# Minibinder design against Sugar fermentation stimulation protein B

Target, Sugar fermentation stimulation protein B: MSKVEATQTDWCRIDIVAALHKRGYSIRELSIQAGLKPDTLKNVLSRAYPKAERIIADAIGVDPAQIWPSRYAKQKDTH

Starting binder: SLYYYYDDYDYEIKEIDGIRYVSIEIAPNVFLPVTIDLTNVPEVPGAKAKSRRGGIVVIVEYDDDQWHIVEVRRATPEDEQQ

Modelled complex:
Amino acid sequence: MSKVEATQTDWCRIDIVAALHKRGYSIRELSIQAGLKPDTLKNVLSRAYPKAERIIADAIGVDPAQIWPSRYAKQKDTH
Amino acid sequence: SLYYYYDDYDYEIKEIDGIRYVSIEIAPNVFLPVTIDLTNVPEVPGAKAKSRRGGIVVIVEYDDDQWHIVEVRRATPEDEQQ
Repeated sequence: MSKVEATQTDWCRIDIVAALHKRGYSIRELSIQAGLKPDTLKNVLSRAYPKAERIIADAIGVDPAQIWPSRYAKQKDTH
Repeated sequence: SLYYYYDDYDYEIKEIDGIRYVSIEIAPNVFLPVTIDLTNVPEVPGAKAKSRRGGIVVIVEYDDDQWHIVEVRRATPEDEQQ
């Protein structure tokens, strides 16, 4: 009961951006603060990029698997 | 701030037959396809390539075993000399 079955619904772009904004970040600013070029973190909105996923998830304060379950759902692949 | 239009700048990356295409939203529902020519760029960490179309510059960088878009901006006069 304490474990939730995997829900394969990734956060949409709007929710990710809003979560960052609520914490005072823009994706561009966060990219620069991480020492990256300005648009580097935006790649995660379109495709898997584990480095960028970690940075964004840390800024929001959650695990990347909560934002992108489809990208991290391998632990449930059991036969 | 209330308006984060740059952060809402949308783009899609597609790959057809090993050629990467970037479809960049330059206005609501208006997309500009930019091809990224990687033919002569070695895939080593930190490698960069630049593509320009329609007054937009796209810069990609190789990292984590893949190419990432790292900068999308308006072309400057200096860019148009390339």

All structures and changes in binding described here were predicted by computation, and none was measured.

## Design 1

Swapping binder Ile56 to Leu and Glu71 to Asn made predicted affinity fall. Ile56 had made no steady target contact, while Glu71, on strand 6, had only grazed target Lys37 and Asp39. The variant could not be placed reliably, and those faint contacts did not explain the loss.

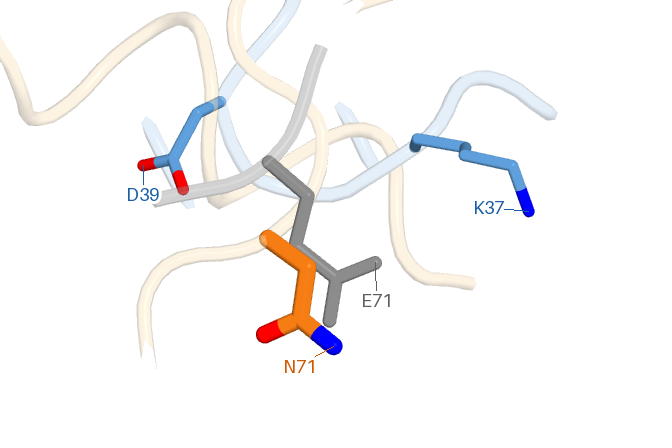
Binder Glu71 (gray) to Asn (orange), overlaid on the parent pose, with target Lys37 and Asp39 in blue. Here and below, any dashes link polar atoms that lie close in one sampled model; the description keeps to bonds found in a majority of the models.

## Design 2

With binder Tyr6 to Leu and His68 to Arg, predicted affinity fell sharply. Loop residue Tyr6 had brushed target Arg28 and Lys42, and His68 on strand 6 had rested against target Tyr49. No dependable pose emerged, but arginine may have been unwelcome near target Arg47.

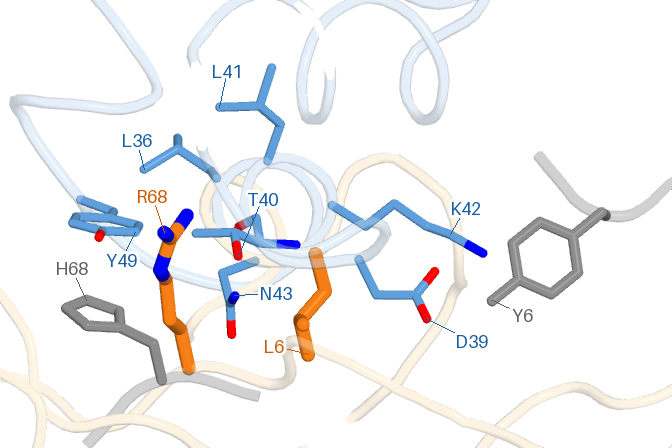
Binder His68 to Arg and Tyr6 to Leu on the parent pose, with target residues including Lys42, Asn43 and Tyr49.

## Design 3

Binder Trp67 to Tyr, Ile69 to Glu and Val70 to Leu brought a large fall in predicted affinity. Trp67 had scarcely met the target, but the backbones of Ile69 and Val70 had hydrogen-bonded to target Asn43 and Asp39, respectively. Changing three consecutive side chains may have unsettled strand 6, although the variant's placement was uncertain.

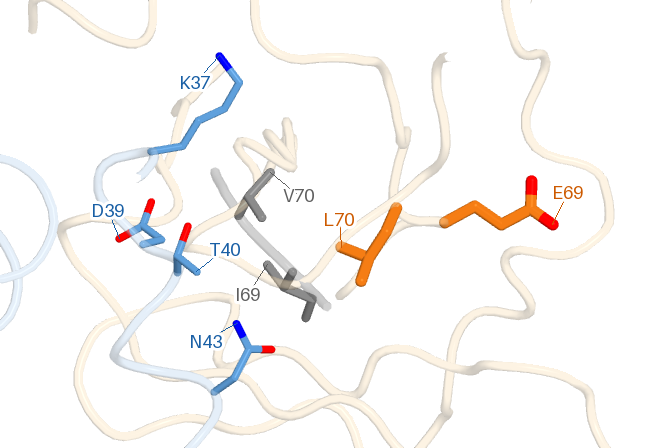
Binder Val70 to Leu and Ile69 to Glu on the parent pose, with target Lys37, Asp39, Thr40 and Asn43.

## Design 4

After the binder loop swaps Asp7 to Leu and Tyr9 to Trp, predicted affinity fell. Both original residues had lightly touched target Lys42, with Asp7 also near target Arg28 and Tyr9 near target Arg13. A greasier, less acidic loop perhaps suited this basic patch poorly, but no reliable pose supported that reading.

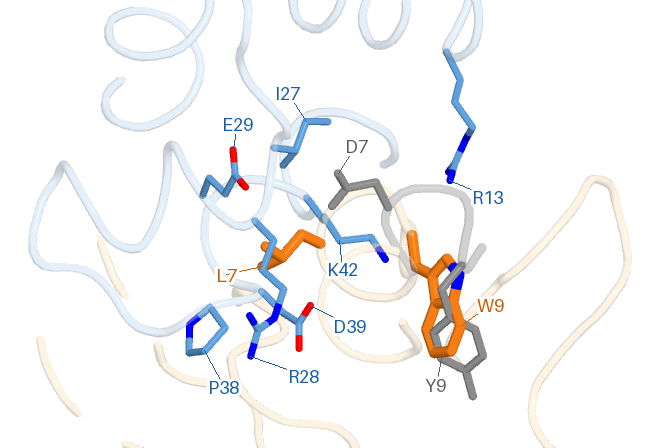
Binder Asp7 to Leu and Tyr9 to Trp on the parent pose, with target residues including Arg13, Arg28 and Lys42.

## Design 5

Binder Tyr6 to Gln and Gln66 to Arg left predicted affinity about level, so the parent sequence stayed. Position 66 lost hydrogen bonds to target Arg47 and Ala48. Meanwhile, Gln6 gained a backbone hydrogen bond to target Lys42, and binder His68 settled against target Asn43. These changes may have cancelled out.

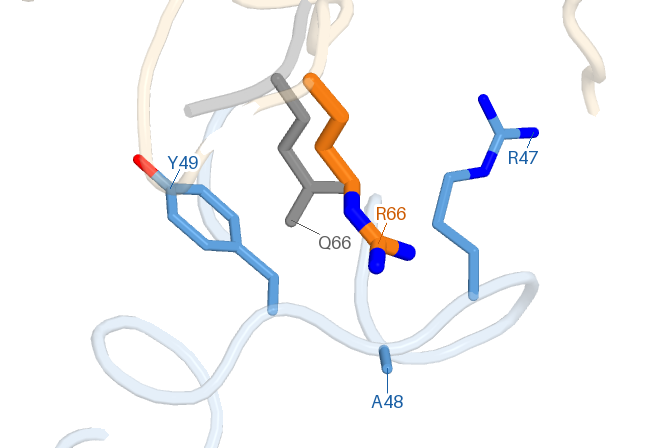
Binder Gln66 to Arg, with target Arg47, Ala48 and Tyr49.

## Design 6

With binder Tyr11 to Trp and His68 to Phe, predicted affinity rose sharply, and this became the parent sequence. On strand 1, Tyr11 had lain against target Lys42 and made a backbone hydrogen bond to target Ser46; Trp11 instead met target Asn43. Phe68 kept histidine's contact with target Tyr49 and added target Asn43 and Arg47.

Binder Asp63 also gained packing against target Tyr49, while binder Gln66 lost its hydrogen bond to target Arg47. The larger rings probably covered the surface around target Asn43 better, though neither swap could be credited alone.

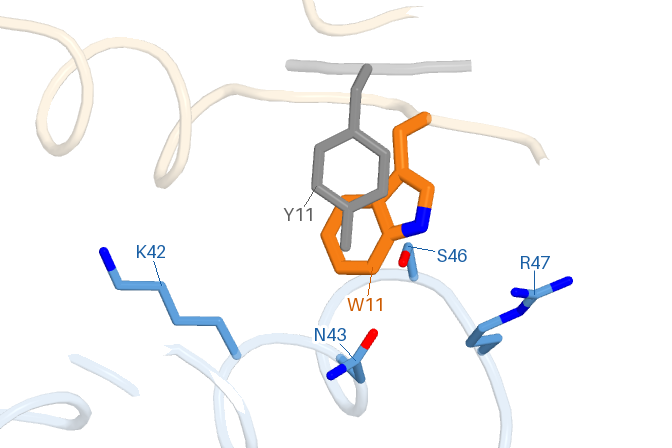
Binder Tyr11 to Trp, the old binder overlaid on the new pose, with target Lys42, Asn43, Ser46 and Arg47.

## Design 7

Binder Asp7 to Asn, Val44 to Glu and Ile69 to Val produced a rise in predicted affinity, and all three entered the parent sequence. Position 7 gave up the salt bridge it had by then formed with target Lys42, and loop position 44 still made no steady contact. Val69 preserved the backbone hydrogen bond to target Asn43. The contacts did not explain the gain.

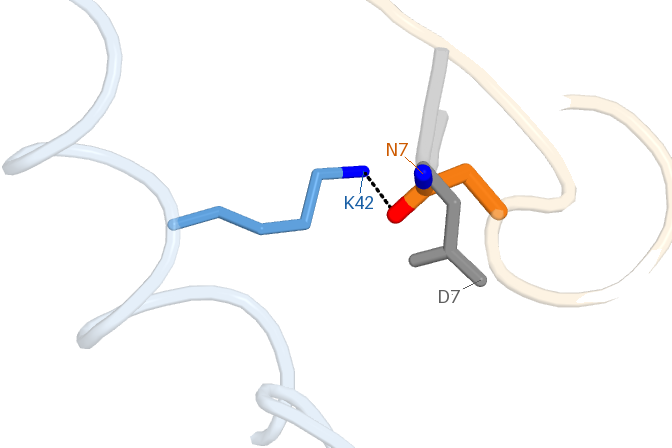
Binder Asp7 to Asn, the old binder overlaid on the new pose, with target Lys42.

## Design 8

Combining binder Phe68 to Met, Val70 to Glu and Glu71 to Arg made predicted affinity fall steeply. The binder shifted, Met68 lost contact with target Arg47, and Glu70 lacked valine's backbone hydrogen bonds to target Asp39 and Thr40. Position 71 traded a salt bridge with target Lys37 for one with target Asp39, but approached the like charge of target Arg28. The new pairing apparently could not offset the disruption along strand 6.

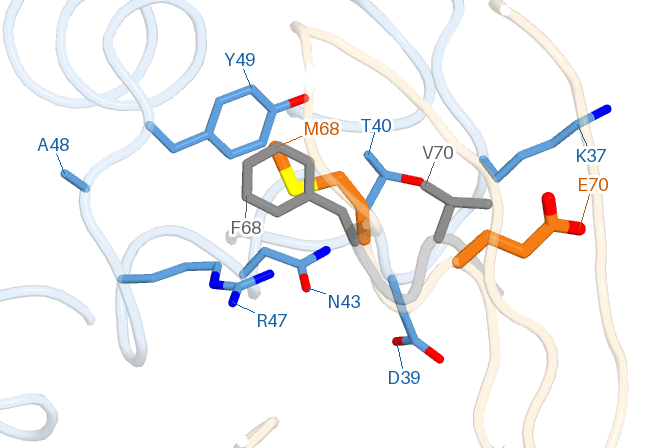
Binder Val70 to Glu and Phe68 to Met, with target residues including Lys37, Asp39, Arg47 and Tyr49.

## Design 9

Binder Asn7 to Met and Asp10 to Leu led to a large fall in predicted affinity. Met7 only skimmed target Arg28. Leu10 replaced a salt bridge to target Arg13 with packing against that residue and target Leu45. The pose moved, and binder Asp63 lost its hydrogen bond and packing with target Tyr49, so the cost may have extended beyond the loop.

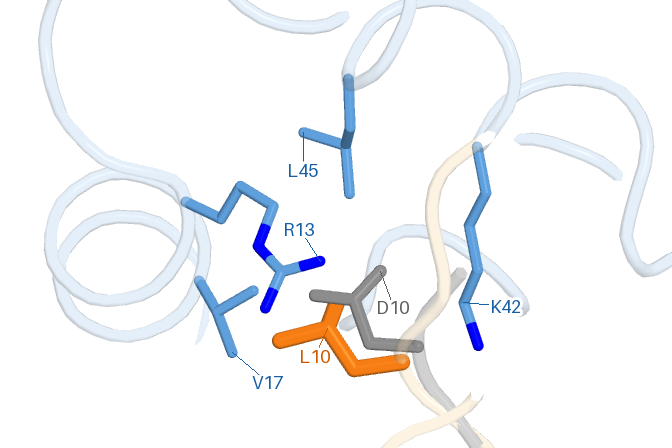
Binder Asp10 to Leu, the old binder overlaid on the new pose, with target Arg13, Val17, Lys42 and Leu45.

## Design 10

On swapping binder Phe68 to Met and Val69 to Asn, predicted affinity fell heavily. The parent's ring had spanned target Asn43, Arg47 and Tyr49, beside Val69's backbone bond to target Asn43. The new pose was uncertain; losing both the ring and a strand-favoring valine was a plausible cause.

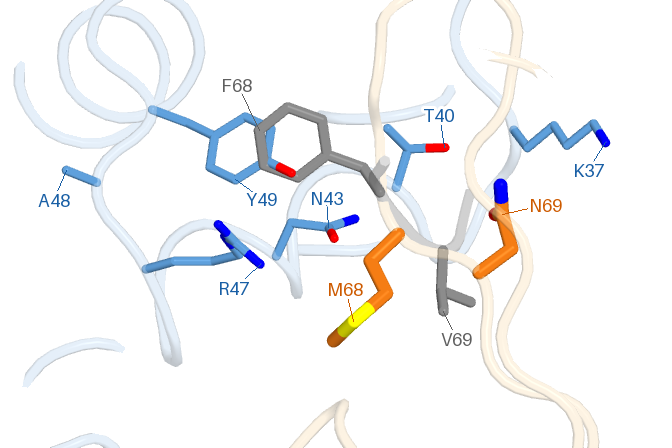
Binder Phe68 to Met and Val69 to Asn, with target residues including Asn43, Arg47 and Tyr49.

## Design 11

With binder Glu71 to Asp and Thr76 to Asp, predicted affinity fell. Loop position 76 had no steady target contact before or after. Asp71 still touched target Pro38, but lost the salt bridge to target Lys37 and sat near the negative charge of target Asp39. Being one carbon shorter may have misplaced the acid.

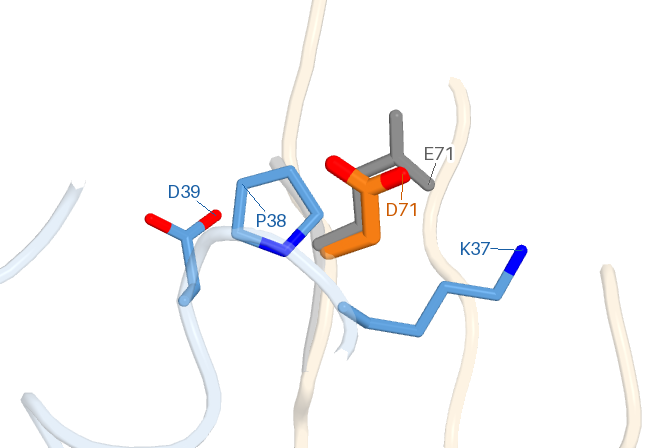
Binder Glu71 to Asp, with target Lys37, Pro38 and Asp39.

## Design 12

Binder Ile13 to Ala and Phe68 to Asn gave a steep fall in predicted affinity. Position 13 had only a glancing contact in either form. Asn68 reached target Asn43 and Tyr49 but no longer target Arg47, and in the shifted pose binder Val70 lost its backbone bond to target Thr40. A small polar side chain probably could not fill the ring's place.

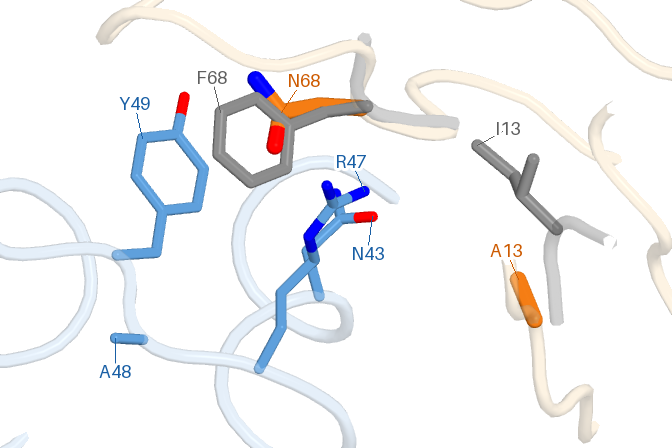
Binder Phe68 to Asn and Ile13 to Ala, with target Asn43, Arg47, Ala48 and Tyr49.

## Design 13

After binder Trp11 to Ala and Glu71 to Asp, predicted affinity fell sharply. In the parent sequence, Trp11 had covered target Asp39, Lys42 and Asn43, and Glu71 had paired with target Lys37. No trustworthy pose resulted. The fall exceeded that of design 11, which shared Asp71, suggesting without proving that the tryptophan mattered.

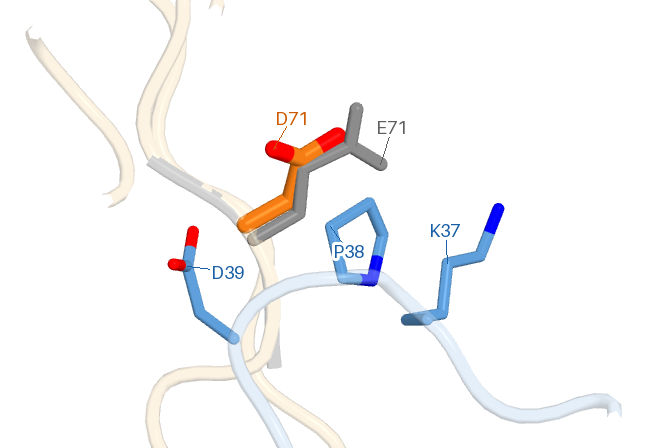
Binder Glu71 to Asp on the parent pose, with target Lys37, Pro38 and Asp39.

## Design 14

Pairing binder Glu71 to Asn with Thr76 to Asp caused a large fall in predicted affinity. Asn71 hydrogen-bonded to target Asp39 in place of the contacts with target Lys37 and Pro38, and binder Val70 lost its backbone bond to target Thr40. Asp76 made no lasting contact. Only position 71 differed from design 11, so the deeper fall suggested that an acid served better there than the matching amide.

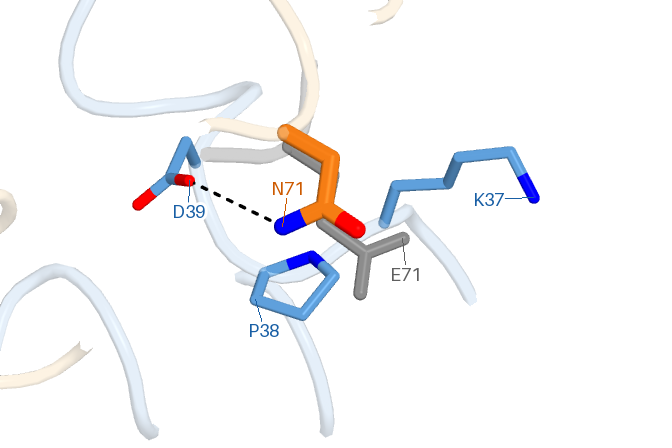
Binder Glu71 to Asn, with target Lys37, Pro38 and Asp39.

## Design 15

With binder Phe68 to Leu, Val69 to Thr and Val70 to Leu, predicted affinity fell far below that of the parent sequence. This stretch had supplied the ring against target Tyr49 and backbone bonds to target Asp39, Thr40 and Asn43. The variant's position was unresolved, but its mostly hydrophobic replacements hinted that shape mattered too.

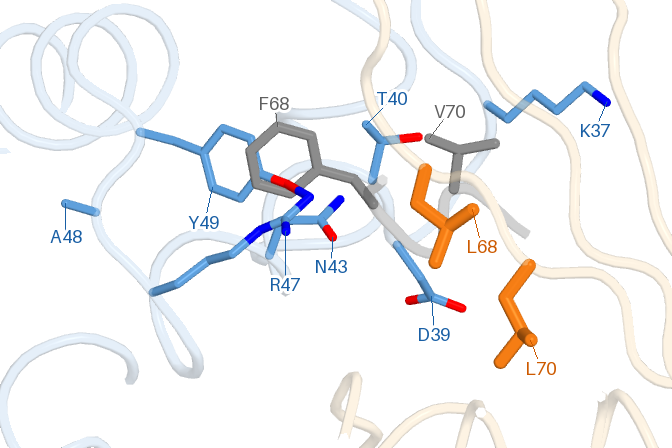
Binder Phe68 to Leu and Val70 to Leu, with target residues including Lys37, Thr40, Asn43 and Tyr49.

## Design 16

Binder Arg20 to Leu and Gly54 to Asn made predicted affinity rise, and both joined the parent sequence. Arg20, on strand 2, had lacked a steady contact, whereas Leu20 grazed target Arg47; loop position 54 stayed out of contact.

As the pose shifted, binder Asn7 gained a backbone hydrogen bond to target Arg28, and binder Asp8 leaned on that arginine and formed a salt bridge with target Lys42. Some packing against target Lys37 and Tyr49 was lost. Removing a positive charge near a basic surface may have helped, though the swaps were not separated.

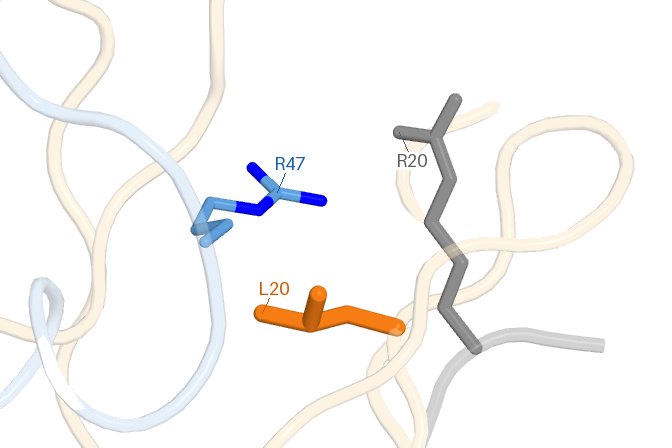
Binder Arg20 to Leu, the old binder overlaid on the new pose, with target Arg47.

## Design 17

Following binder Asp8 to Glu and Tyr9 to Arg, predicted affinity fell steeply. Glu8 hydrogen-bonded to target His21, leaving target Arg28 and Lys42, while Arg9 retained the backbone bond to target Lys42. Binder Asn7, Trp11 and Ile13 each lost a hydrogen bond, which gains such as binder Asp10's salt bridge to target Arg13 apparently did not repay.

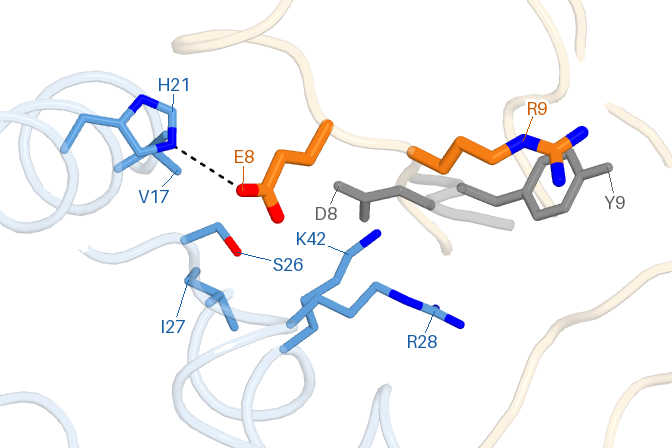
Binder Asp8 to Glu and Tyr9 to Arg, the old binder overlaid on the new pose, with target residues including His21, Arg28 and Lys42.

## Design 18

Binder Val70 to Trp and Glu71 to Tyr resulted in a large fall in predicted affinity. The rings kept contact with target Lys37 and Pro38, respectively, but position 70 lost its backbone bond to target Asp39. Hydrogen bonds from binder Trp11 to target Asp39 and binder Asp63 to target Tyr49 also disappeared. The added bulk may have kept strand 6 from seating closely.

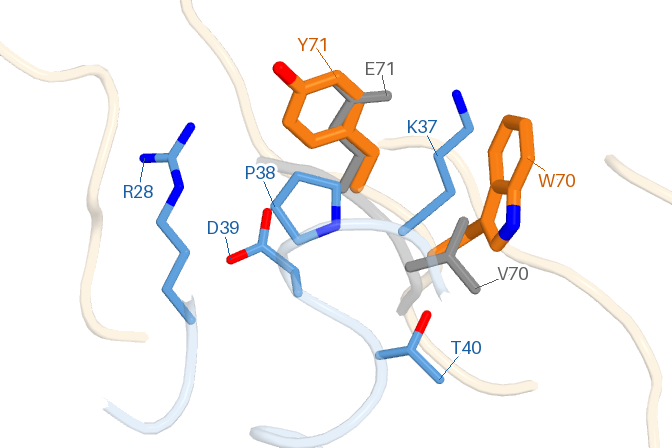
Binder Val70 to Trp and Glu71 to Tyr, with target residues including Lys37, Pro38 and Asp39.

## Design 19

With binder Ser1 to Gln, Leu20 to Glu and Glu71 to Tyr, predicted affinity fell sharply. Position 1 remained out of contact, Glu20 formed a salt bridge with target Arg47, and Tyr71 lay against target Lys37 as well as Pro38. However, binder Glu15 lost its own bridge to target Arg47, and binder Asp63 lost its bonds to target Tyr49 and Lys51. Glu20 thus seemed merely to replace an existing partner.

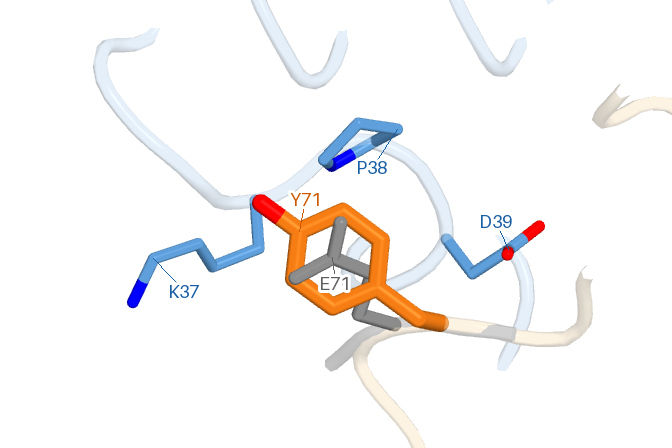
Binder Glu71 to Tyr, with target Lys37, Pro38 and Asp39.

## What the predictions favored

Design 16 was the best overall, with a confidently modelled interface and predicted affinity far above the start. It carried binder Asp7 to Asn, Tyr11 to Trp, Arg20 to Leu, Val44 to Glu, Gly54 to Asn, His68 to Phe and Ile69 to Val.

Final binder: SLYYYYNDYDWEIKEIDGILYVSIEIAPNVFLPVTIDLTNVPEEPGAKAKSRRNGIVVIVEYDDDQWFVVEVRRATPEDEQQ

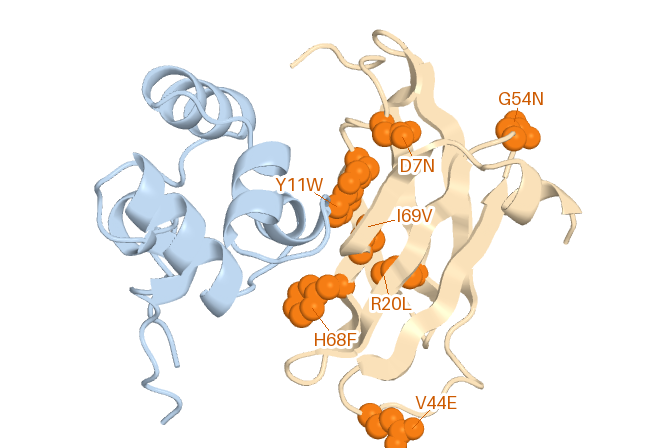
The final complex, with the target pale blue, the binder pale orange and side chains that differ from the start as orange spheres.

The predictions favored large aromatic side chains at binder positions 11 and 68: tryptophan over target Asp39, Lys42 and Asn43, and phenylalanine across target Asn43, Arg47 and Tyr49. They also favored a closely seated strand 6, with compact valines at 69 and 70 and backbone hydrogen bonds from positions 67, 69, 70 and 72 to target Arg47, Asn43 and Asp39.

Around that core, binder acids met target bases: Asp8 with Lys42, Glu12 with Arg13, Glu15 with Arg47 and Asp63 with Lys51. The preferred binder had neutral leucine at 20 and kept glutamate at 71, although the latter ended up against target Pro38 without its earlier salt bridge.

Because swaps always came in groups, these preferences remained inferences. The predictions argued against removing the rings at binder positions 11 and 68, placing polar residues at 69, enlarging or charging 70, replacing Glu71, or disturbing the loop at positions 8 to 10.